Client: The target is a prophage transcriptional regulator from Betaproteobacteria: MPHDEYVLVPRLAVKASAGNGKLVWQVDEKGQRQAFRKAWLERLGMKPEYAATIVADGMSMAPRIEDGDSLVVNYKEHTIASGKVYVFTFAYELFIKRLYRGTDAVRVVSDNPDKSRYPDWQIPAERLNDLTVIARVVAVSGAI

The starting nanobody, numbered sequentially along the chain, is: EVQLVESGGGLVQAGGSLRLSCVASGITLGNKLNAWYRQPPGNERDWVATILRGVAFYADSVKGRFTVSRDNAKNTLYLQMNSLEPEDTATYYCWDYSNAIWGQGTLVTVSS

Structure prediction before any mutation:
Amino acid sequence: MPHDEYVLVPRLAVKASAGNGKLVWQVDEKGQRQAFRKAWLERLGMKPEYAATIVADGMSMAPRIEDGDSLVVNYKEHTIASGKVYVFTFAYELFIKRLYRGTDAVRVVSDNPDKSRYPDWQIPAERLNDLTVIARVVAVSGAI
Amino acid sequence: EVQLVESGGGLVQAGGSLRLSCVASGITLGNKLNAWYRQPPGNERDWVATILRGVAFYADSVKGRFTVSRDNAKNTLYLQMNSLEPEDTATYYCWDYSNAIWGQGTLVTVSS
């Protein structure tokens, strides 16, 4: 297989810091990796070297993203564009949600239409220093 | 057996105060995300306040008047509501993000 047609995409690892419990993240170059066609990643609008994977947990982003789905993320994209899905930390917790940037808040939206279980919430401007955007979610795959 | 139970609602005059409680059983609230929402009569459920790992934040309509807190020894979420206005009349619900569960609600009526 020609190596320039495929790239091995590493896992995005998120761990609690030993010292203070803050979440830290890094690309895990030594762990399990997934092969993707280089052209496919480029069609998603990112450089292949910016790609990583993370596994979704829970049903809050259903139906497009379900529990256990593998997500392809651009871990060099850290600026919130309204209506896109991001991996982020807030107050030492990891989230995968759709974000909308307003003038004085970031609205956090679960895509699951069951709003009685997955209501919207907000991060107000005075708490945005507690928000760290890690990556934008660009693709999803999962079992059926 | 997992449930959240709100209490502390009632009738209060404008300018008054109430403290709502939400007792969790079958789960531990811990440092996870918990929130208060409210549903005014005939309206949608609106976000009020959130607490996550000691960080608290509020909807603009309640800032400076309401305070969310959590007592982990009692496994209880609180909402202190001061300077109540008739527009605060609603059924108030607590919510646990981790388990995606709600309490049954407690009615607050603020009279003028």

Consultant: All structures and effects described here are computed predictions, not measurements.

Client: What does L52I+R53L+F57V do to the binder?

Consultant: It gives a predicted loss. In the parent, these CDR2 residues cover a largely hydrophobic patch: Leu52 touches the target's Phe90, Ala91, Glu93 and Phe95, Arg53 its Tyr92, and Phe57 its Phe90, Trp121, Pro124 and Arg127. The mutant has no reliable placement, and no single substitution can be blamed.

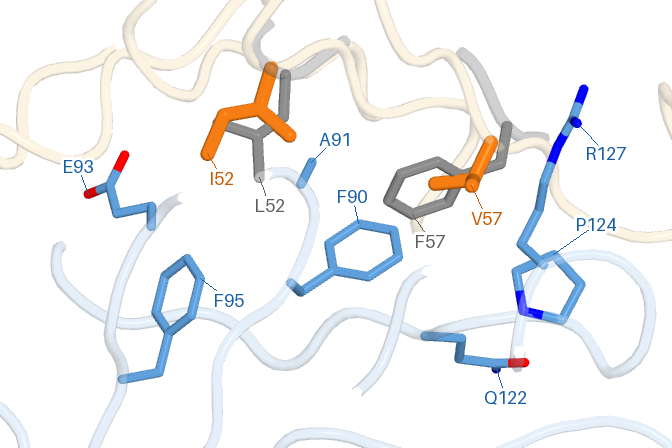
F57V and L52I near target Phe90, Phe95 and Pro124, with old side chains gray, new ones orange and target residues blue. These views use one predicted model apiece and draw its polar contacts as dashes; the text counts only contacts that most of the models share.

Client: How about L33I+L52V+F57L?

Consultant: Again a loss is predicted, with the docking uncertain. The parent's Leu33, in CDR1, rests against target Phe95 and Trp121. All the replacements remain hydrophobic, so shape and reach may matter as well as oiliness.

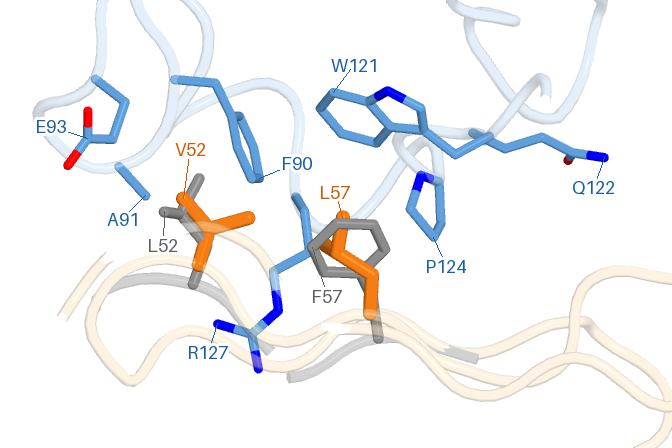
F57L and L52V beside target Phe90, Ala91 and Trp121.

Client: And F57H alone?

Consultant: The predicted loss is large. Histidine keeps a ring, but a smaller, more polar one, and its contacts cannot be established. The target's Phe90, Trp121 and Pro124 probably suit phenylalanine's broad nonpolar face better.

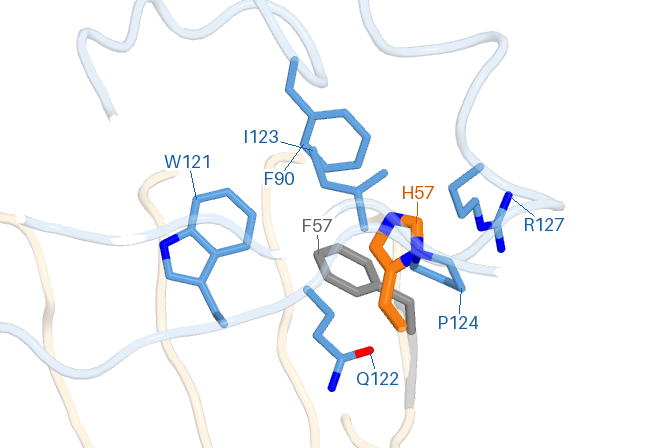
F57H overlaid on the parent's pose, among target Phe90, Trp121 and Pro124.

Client: What happens with L52R?

Consultant: A large predicted loss, with no dependable binding arrangement. Although target Glu93 is nearby, leucine also lies against Phe90 and Phe95, where partly burying a long, charged side chain would presumably be costly.

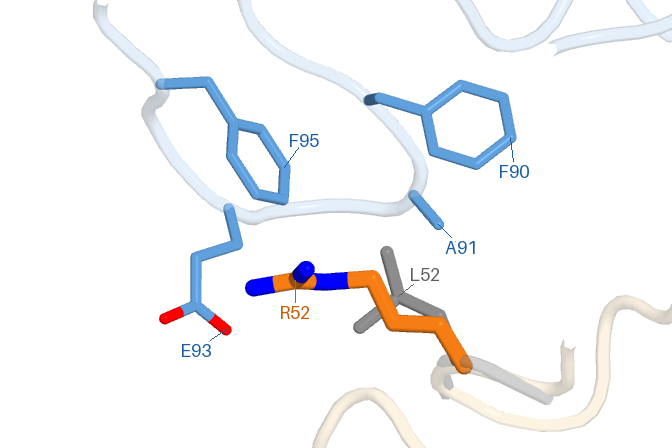
L52R with target Phe90, Ala91, Glu93 and Phe95.

Client: What about L52N+R53G+Y97L?

Consultant: This brings a heavy predicted loss. Binder position 52 turns polar, 53 loses its side chain, and CDR3 gives up the Tyr97 ring that meets target Phe95 and Lys97. Any of these could contribute, and the mutant's position is too uncertain to say more.

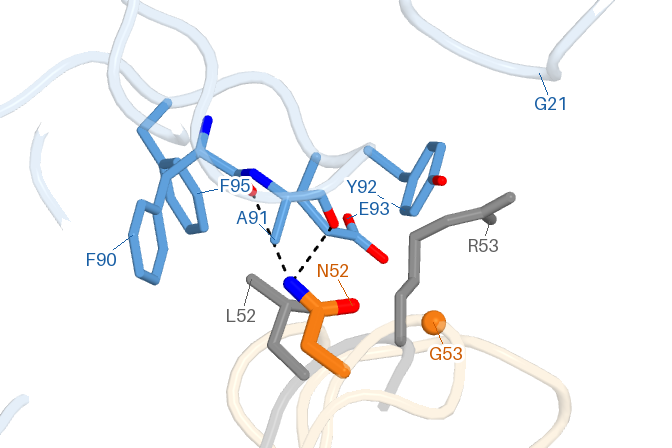
L52N and R53G near target Phe90, Tyr92 and Phe95.

Client: Does V55T make a difference?

Consultant: Yes, a predicted loss. The parent's Val55, in CDR2, leans on target Ala91 and Arg127. Threonine has nearly the same shape with a hydroxyl replacing a methyl, which suggests a preference for nonpolar contact, though its own contacts are unresolved.

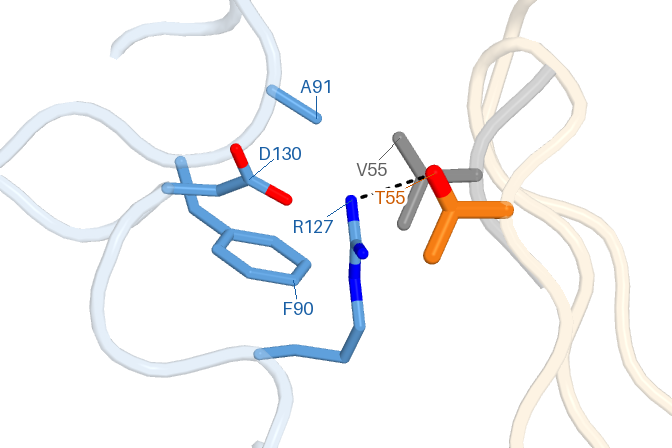
V55T beside target Ala91 and Arg127.

Client: How does L33V+F57L+A100N fare?

Consultant: The prediction is a large loss, without a trustworthy docking. Smaller side chains replace both binder residues touching target Trp121, plausibly leaving it poorly covered. CDR3's Ala100, which sits against target Arg117 and Tyr118, changes too, so the cause stays open.

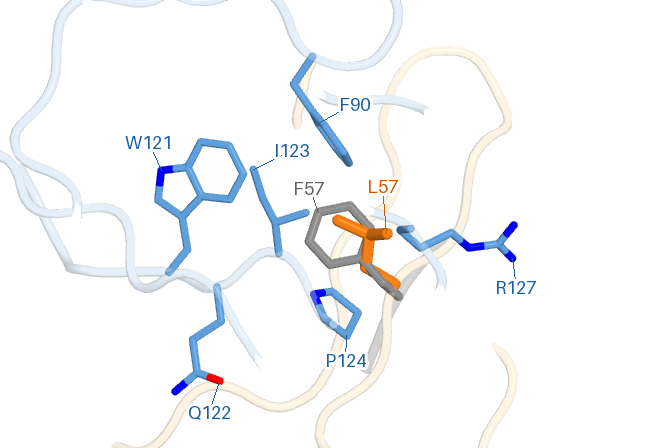
F57L facing target Phe90, Trp121 and Pro124.

Client: And K32R?

Consultant: Essentially no predicted change, so the parent stays. Lys32 in CDR1 forms a salt bridge with target Glu93, whereas arginine finds no lasting partner. That bridge appears dispensable in this design.

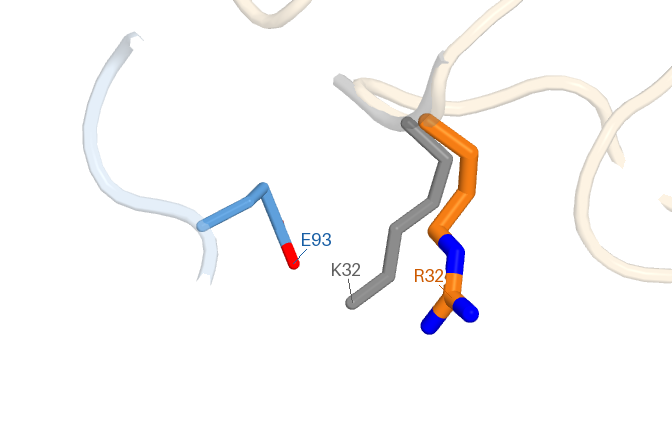
K32R with target Glu93.

Client: What comes of A100E?

Consultant: A predicted loss. Glutamate might seem a natural partner for target Arg117, but no clear arrangement emerges. Perhaps the spot alanine occupies against Arg117 and Tyr118 accommodates a long, charged side chain poorly.

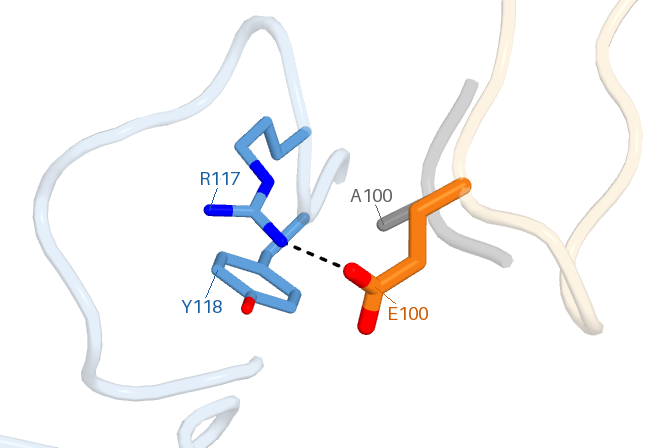
A100E beside target Arg117 and Tyr118.

Client: What does L33M+R53N+S98D do?

Consultant: It produces a large predicted gain and becomes the parent. Binder Met33 keeps leucine's contacts with target Phe95 and Trp121. Asn53 still touches Tyr92 and adds hydrogen bonds to the target's Ala91 backbone and Glu93, while CDR3's Asp98, like serine, has no persistent contact. The framework's Trp47 now reaches target Trp121 and its Lys63 lies against Glu126, though Leu52 slips off Phe90. The new hydrogen bonds are a plausible explanation, but no substitution is isolated.

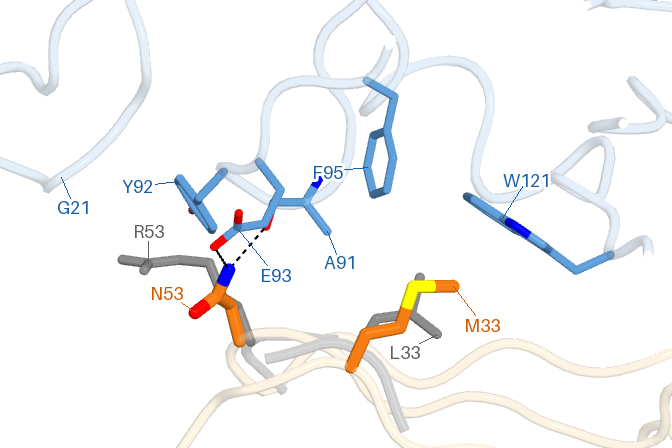
R53N and L33M with target Ala91, Tyr92, Glu93, Phe95 and Trp121.

Client: On that parent, what about L52N+V55Y+Y97F?

Consultant: A large loss is predicted, and the mutant cannot be placed reliably. Polar asparagine replaces leucine beside target Phe95, bulky tyrosine replaces valine beside Ala91 and Arg127, and binder position 97 loses the hydroxyl that can hydrogen-bond to target Lys97. Their effects cannot be separated here.

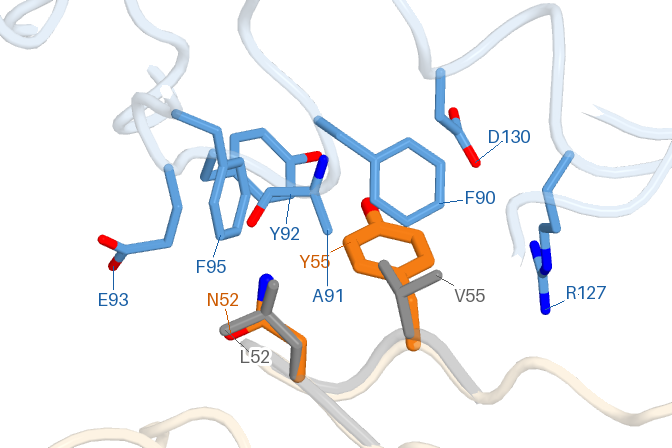
L52N and V55Y overlaid on the parent's pose, near target Ala91, Phe95 and Arg127.

Client: And N53F+W95V+A100D?

Consultant: That is also a large predicted loss with an unsettled pose. Phenylalanine cannot make Asn53's side-chain hydrogen bonds. Valine removes the CDR3 indole that covers target Pro119 and hydrogen-bonds to Arg117's backbone, and aspartate puts an acid at binder position 100 again. Each is a possible cause.

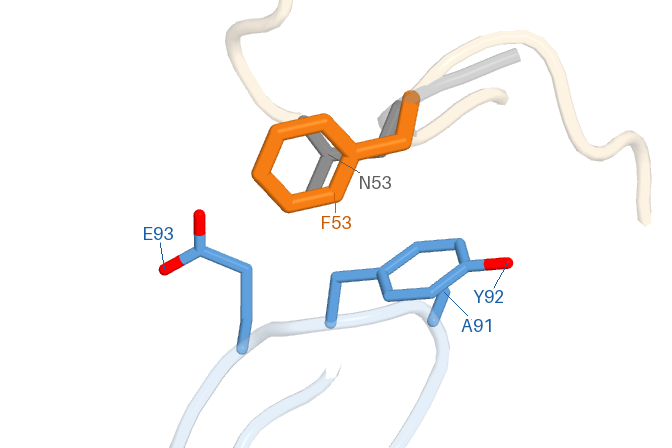
N53F overlaid on the parent's pose, beside target Ala91, Tyr92 and Glu93.

Client: How does A56S+Y97F+A100T compare?

Consultant: It shows a predicted gain, and all three substitutions carry forward. CDR2's Ser56 retains alanine's backbone hydrogen bond to target Arg127. Phe97 stays on target Phe95 but drops the bond to Lys97, which thus seems expendable. Thr100 hydrogen-bonds to target Arg117 and touches Tyr118, so a small, neutral polar residue may fit there, though the credit belongs to the set.

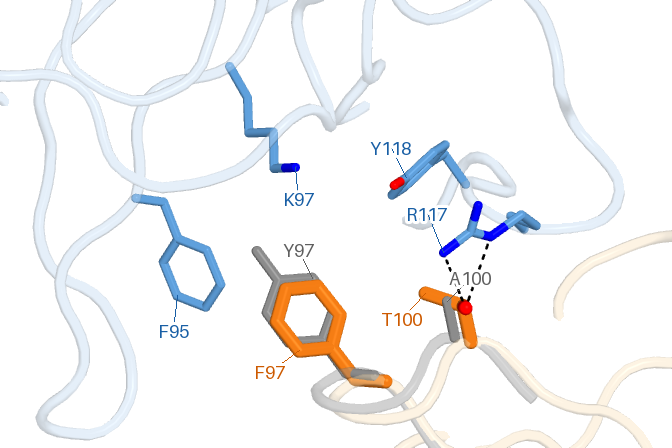
A100T and Y97F with target Phe95, Lys97, Arg117 and Tyr118.

Client: What about N34L?

Consultant: Another predicted gain, making this the parent. Neither asparagine nor leucine at this CDR1 position holds a target contact. Elsewhere, Lys32 regains its salt bridge with target Glu93 and Leu52 returns to Phe90, while Thr100 loses its Arg117 hydrogen bond and Tyr118 contact. The effect looks indirect, perhaps through packing within the nanobody that repositions its loops.

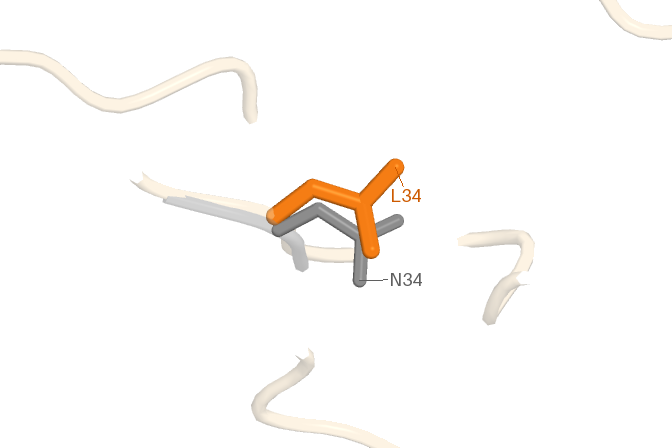
N34L, with no target residue close enough to be drawn.

Client: What happens with M33I+L52M+F57S?

Consultant: The mutant takes a large predicted loss. Ile33 keeps target Phe95 but loses Trp121, and Ser57 keeps only Pro124, abandoning Phe90 and Trp121. Met52 extends to Glu93 and Trp121, apparently without compensating. The binder also loses Lys32's salt bridge and Phe97's contact with Trp121. Uncovering the target's aromatic patch is a likely cause, consistent with F57H.

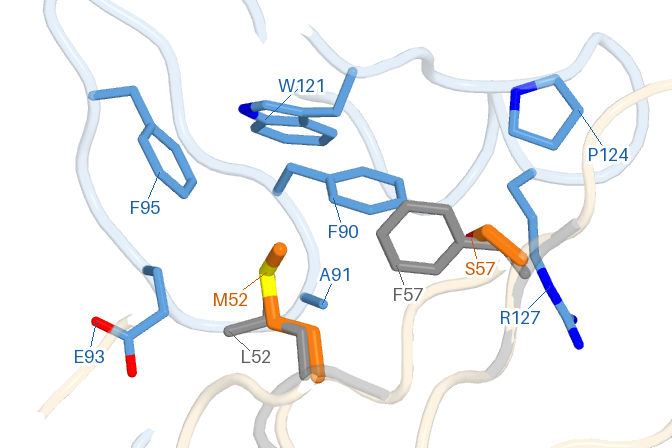
L52M and F57S among target Phe90, Phe95, Trp121 and Pro124.

Client: And K32Y+L52F+W95M?

Consultant: Here too the predicted loss is large. Tyr32 only grazes target Glu93, with no salt bridge, and Met95 keeps Pro119 but loses Arg117. Phe52 retains leucine's partners and adds Glu93, and Phe57 reaches Arg127. However, Met33 leaves target Phe95, Val55 leaves Ala91, and Asn53 loses its bond to Glu93. The larger ring at 52 may displace its neighbors, though the other substitutions could matter as much.

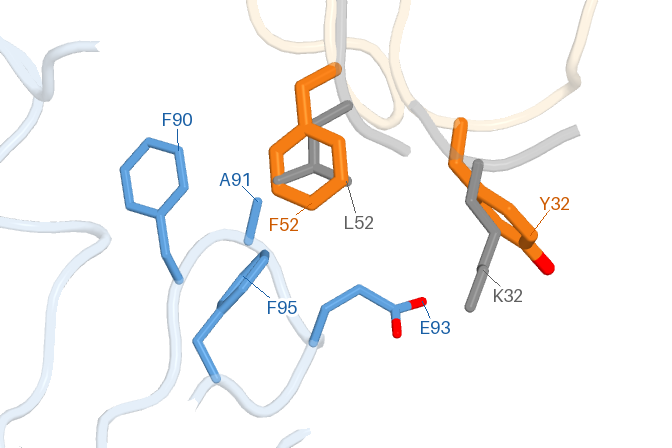
L52F and K32Y near target Phe90, Glu93 and Phe95.

Client: What does S56A do?

Consultant: The prediction is practically unchanged, and the parent keeps serine. Either residue hydrogen-bonds to target Arg127 through its backbone, so the hydroxyl seems unnecessary. This suggests the earlier gain owed more to Y97F, A100T or both.

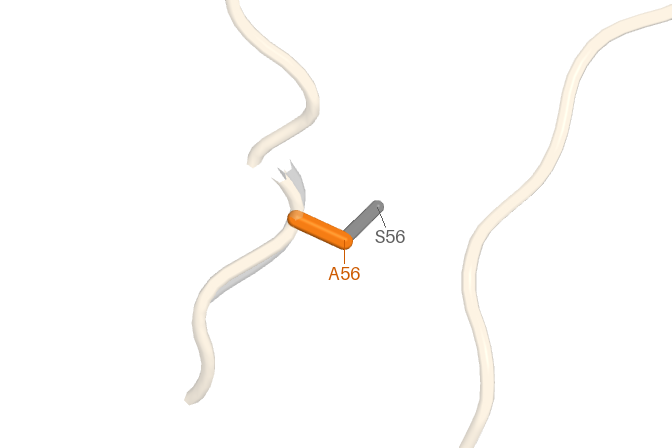
S56A, with no target residue near enough to show.

Client: Which design is best overall?

Consultant: The one carrying L33M+N34L+R53N+A56S+Y97F+S98D+A100T, a large predicted gain over the start with a confidently modelled interface: EVQLVESGGGLVQAGGSLRLSCVASGITLGNKMLAWYRQPPGNERDWVATILNGVSFYADSVKGRFTVSRDNAKNTLYLQMNSLEPEDTATYYCWDFDNTIWGQGTLVTVSS

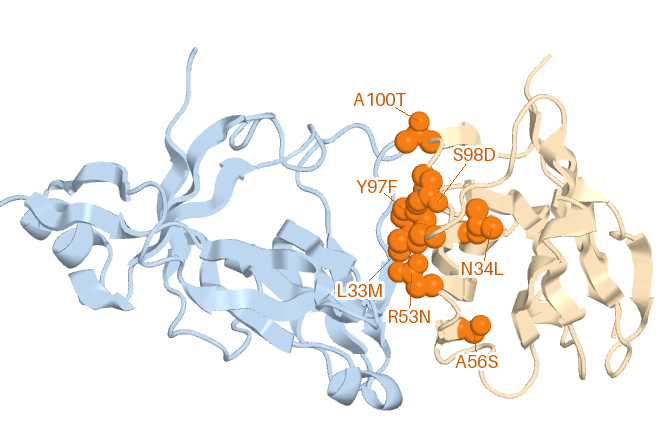
The final complex, with the target pale blue, the binder pale orange and side chains that differ from the start as orange spheres.

Client: What does this target want from a binder?

Consultant: The predictions favor close hydrophobic coverage of its Phe90, Ala91, Phe95, Trp121 and Pro124. The binder supplies this with Phe57, Leu52, Val55, Met33 and Phe97, helped by framework Trp47. Its Trp95, Tyr37 and Trp102 cover target Pro119, although the last two are never varied.

Around that core, the favored design has neutral hydrogen bonding from Asn53 to target Ala91 and Glu93, and from the backbone at 56 to Arg127. Lys63 and Lys32 pair with target Glu126 and Glu93, the latter bridge seemingly optional. Leucine is preferred over asparagine at binder position 34, despite making no direct contact.

The predictions argue against a smaller or more polar residue at binder position 57, added polarity at 55, and an acid at 100, where alanine or threonine is accepted. At 52, arginine is disfavored on its own, and every combination that replaces leucine also loses. Above all, they favor keeping the target's aromatic patch snugly covered, with polar partners at its rim.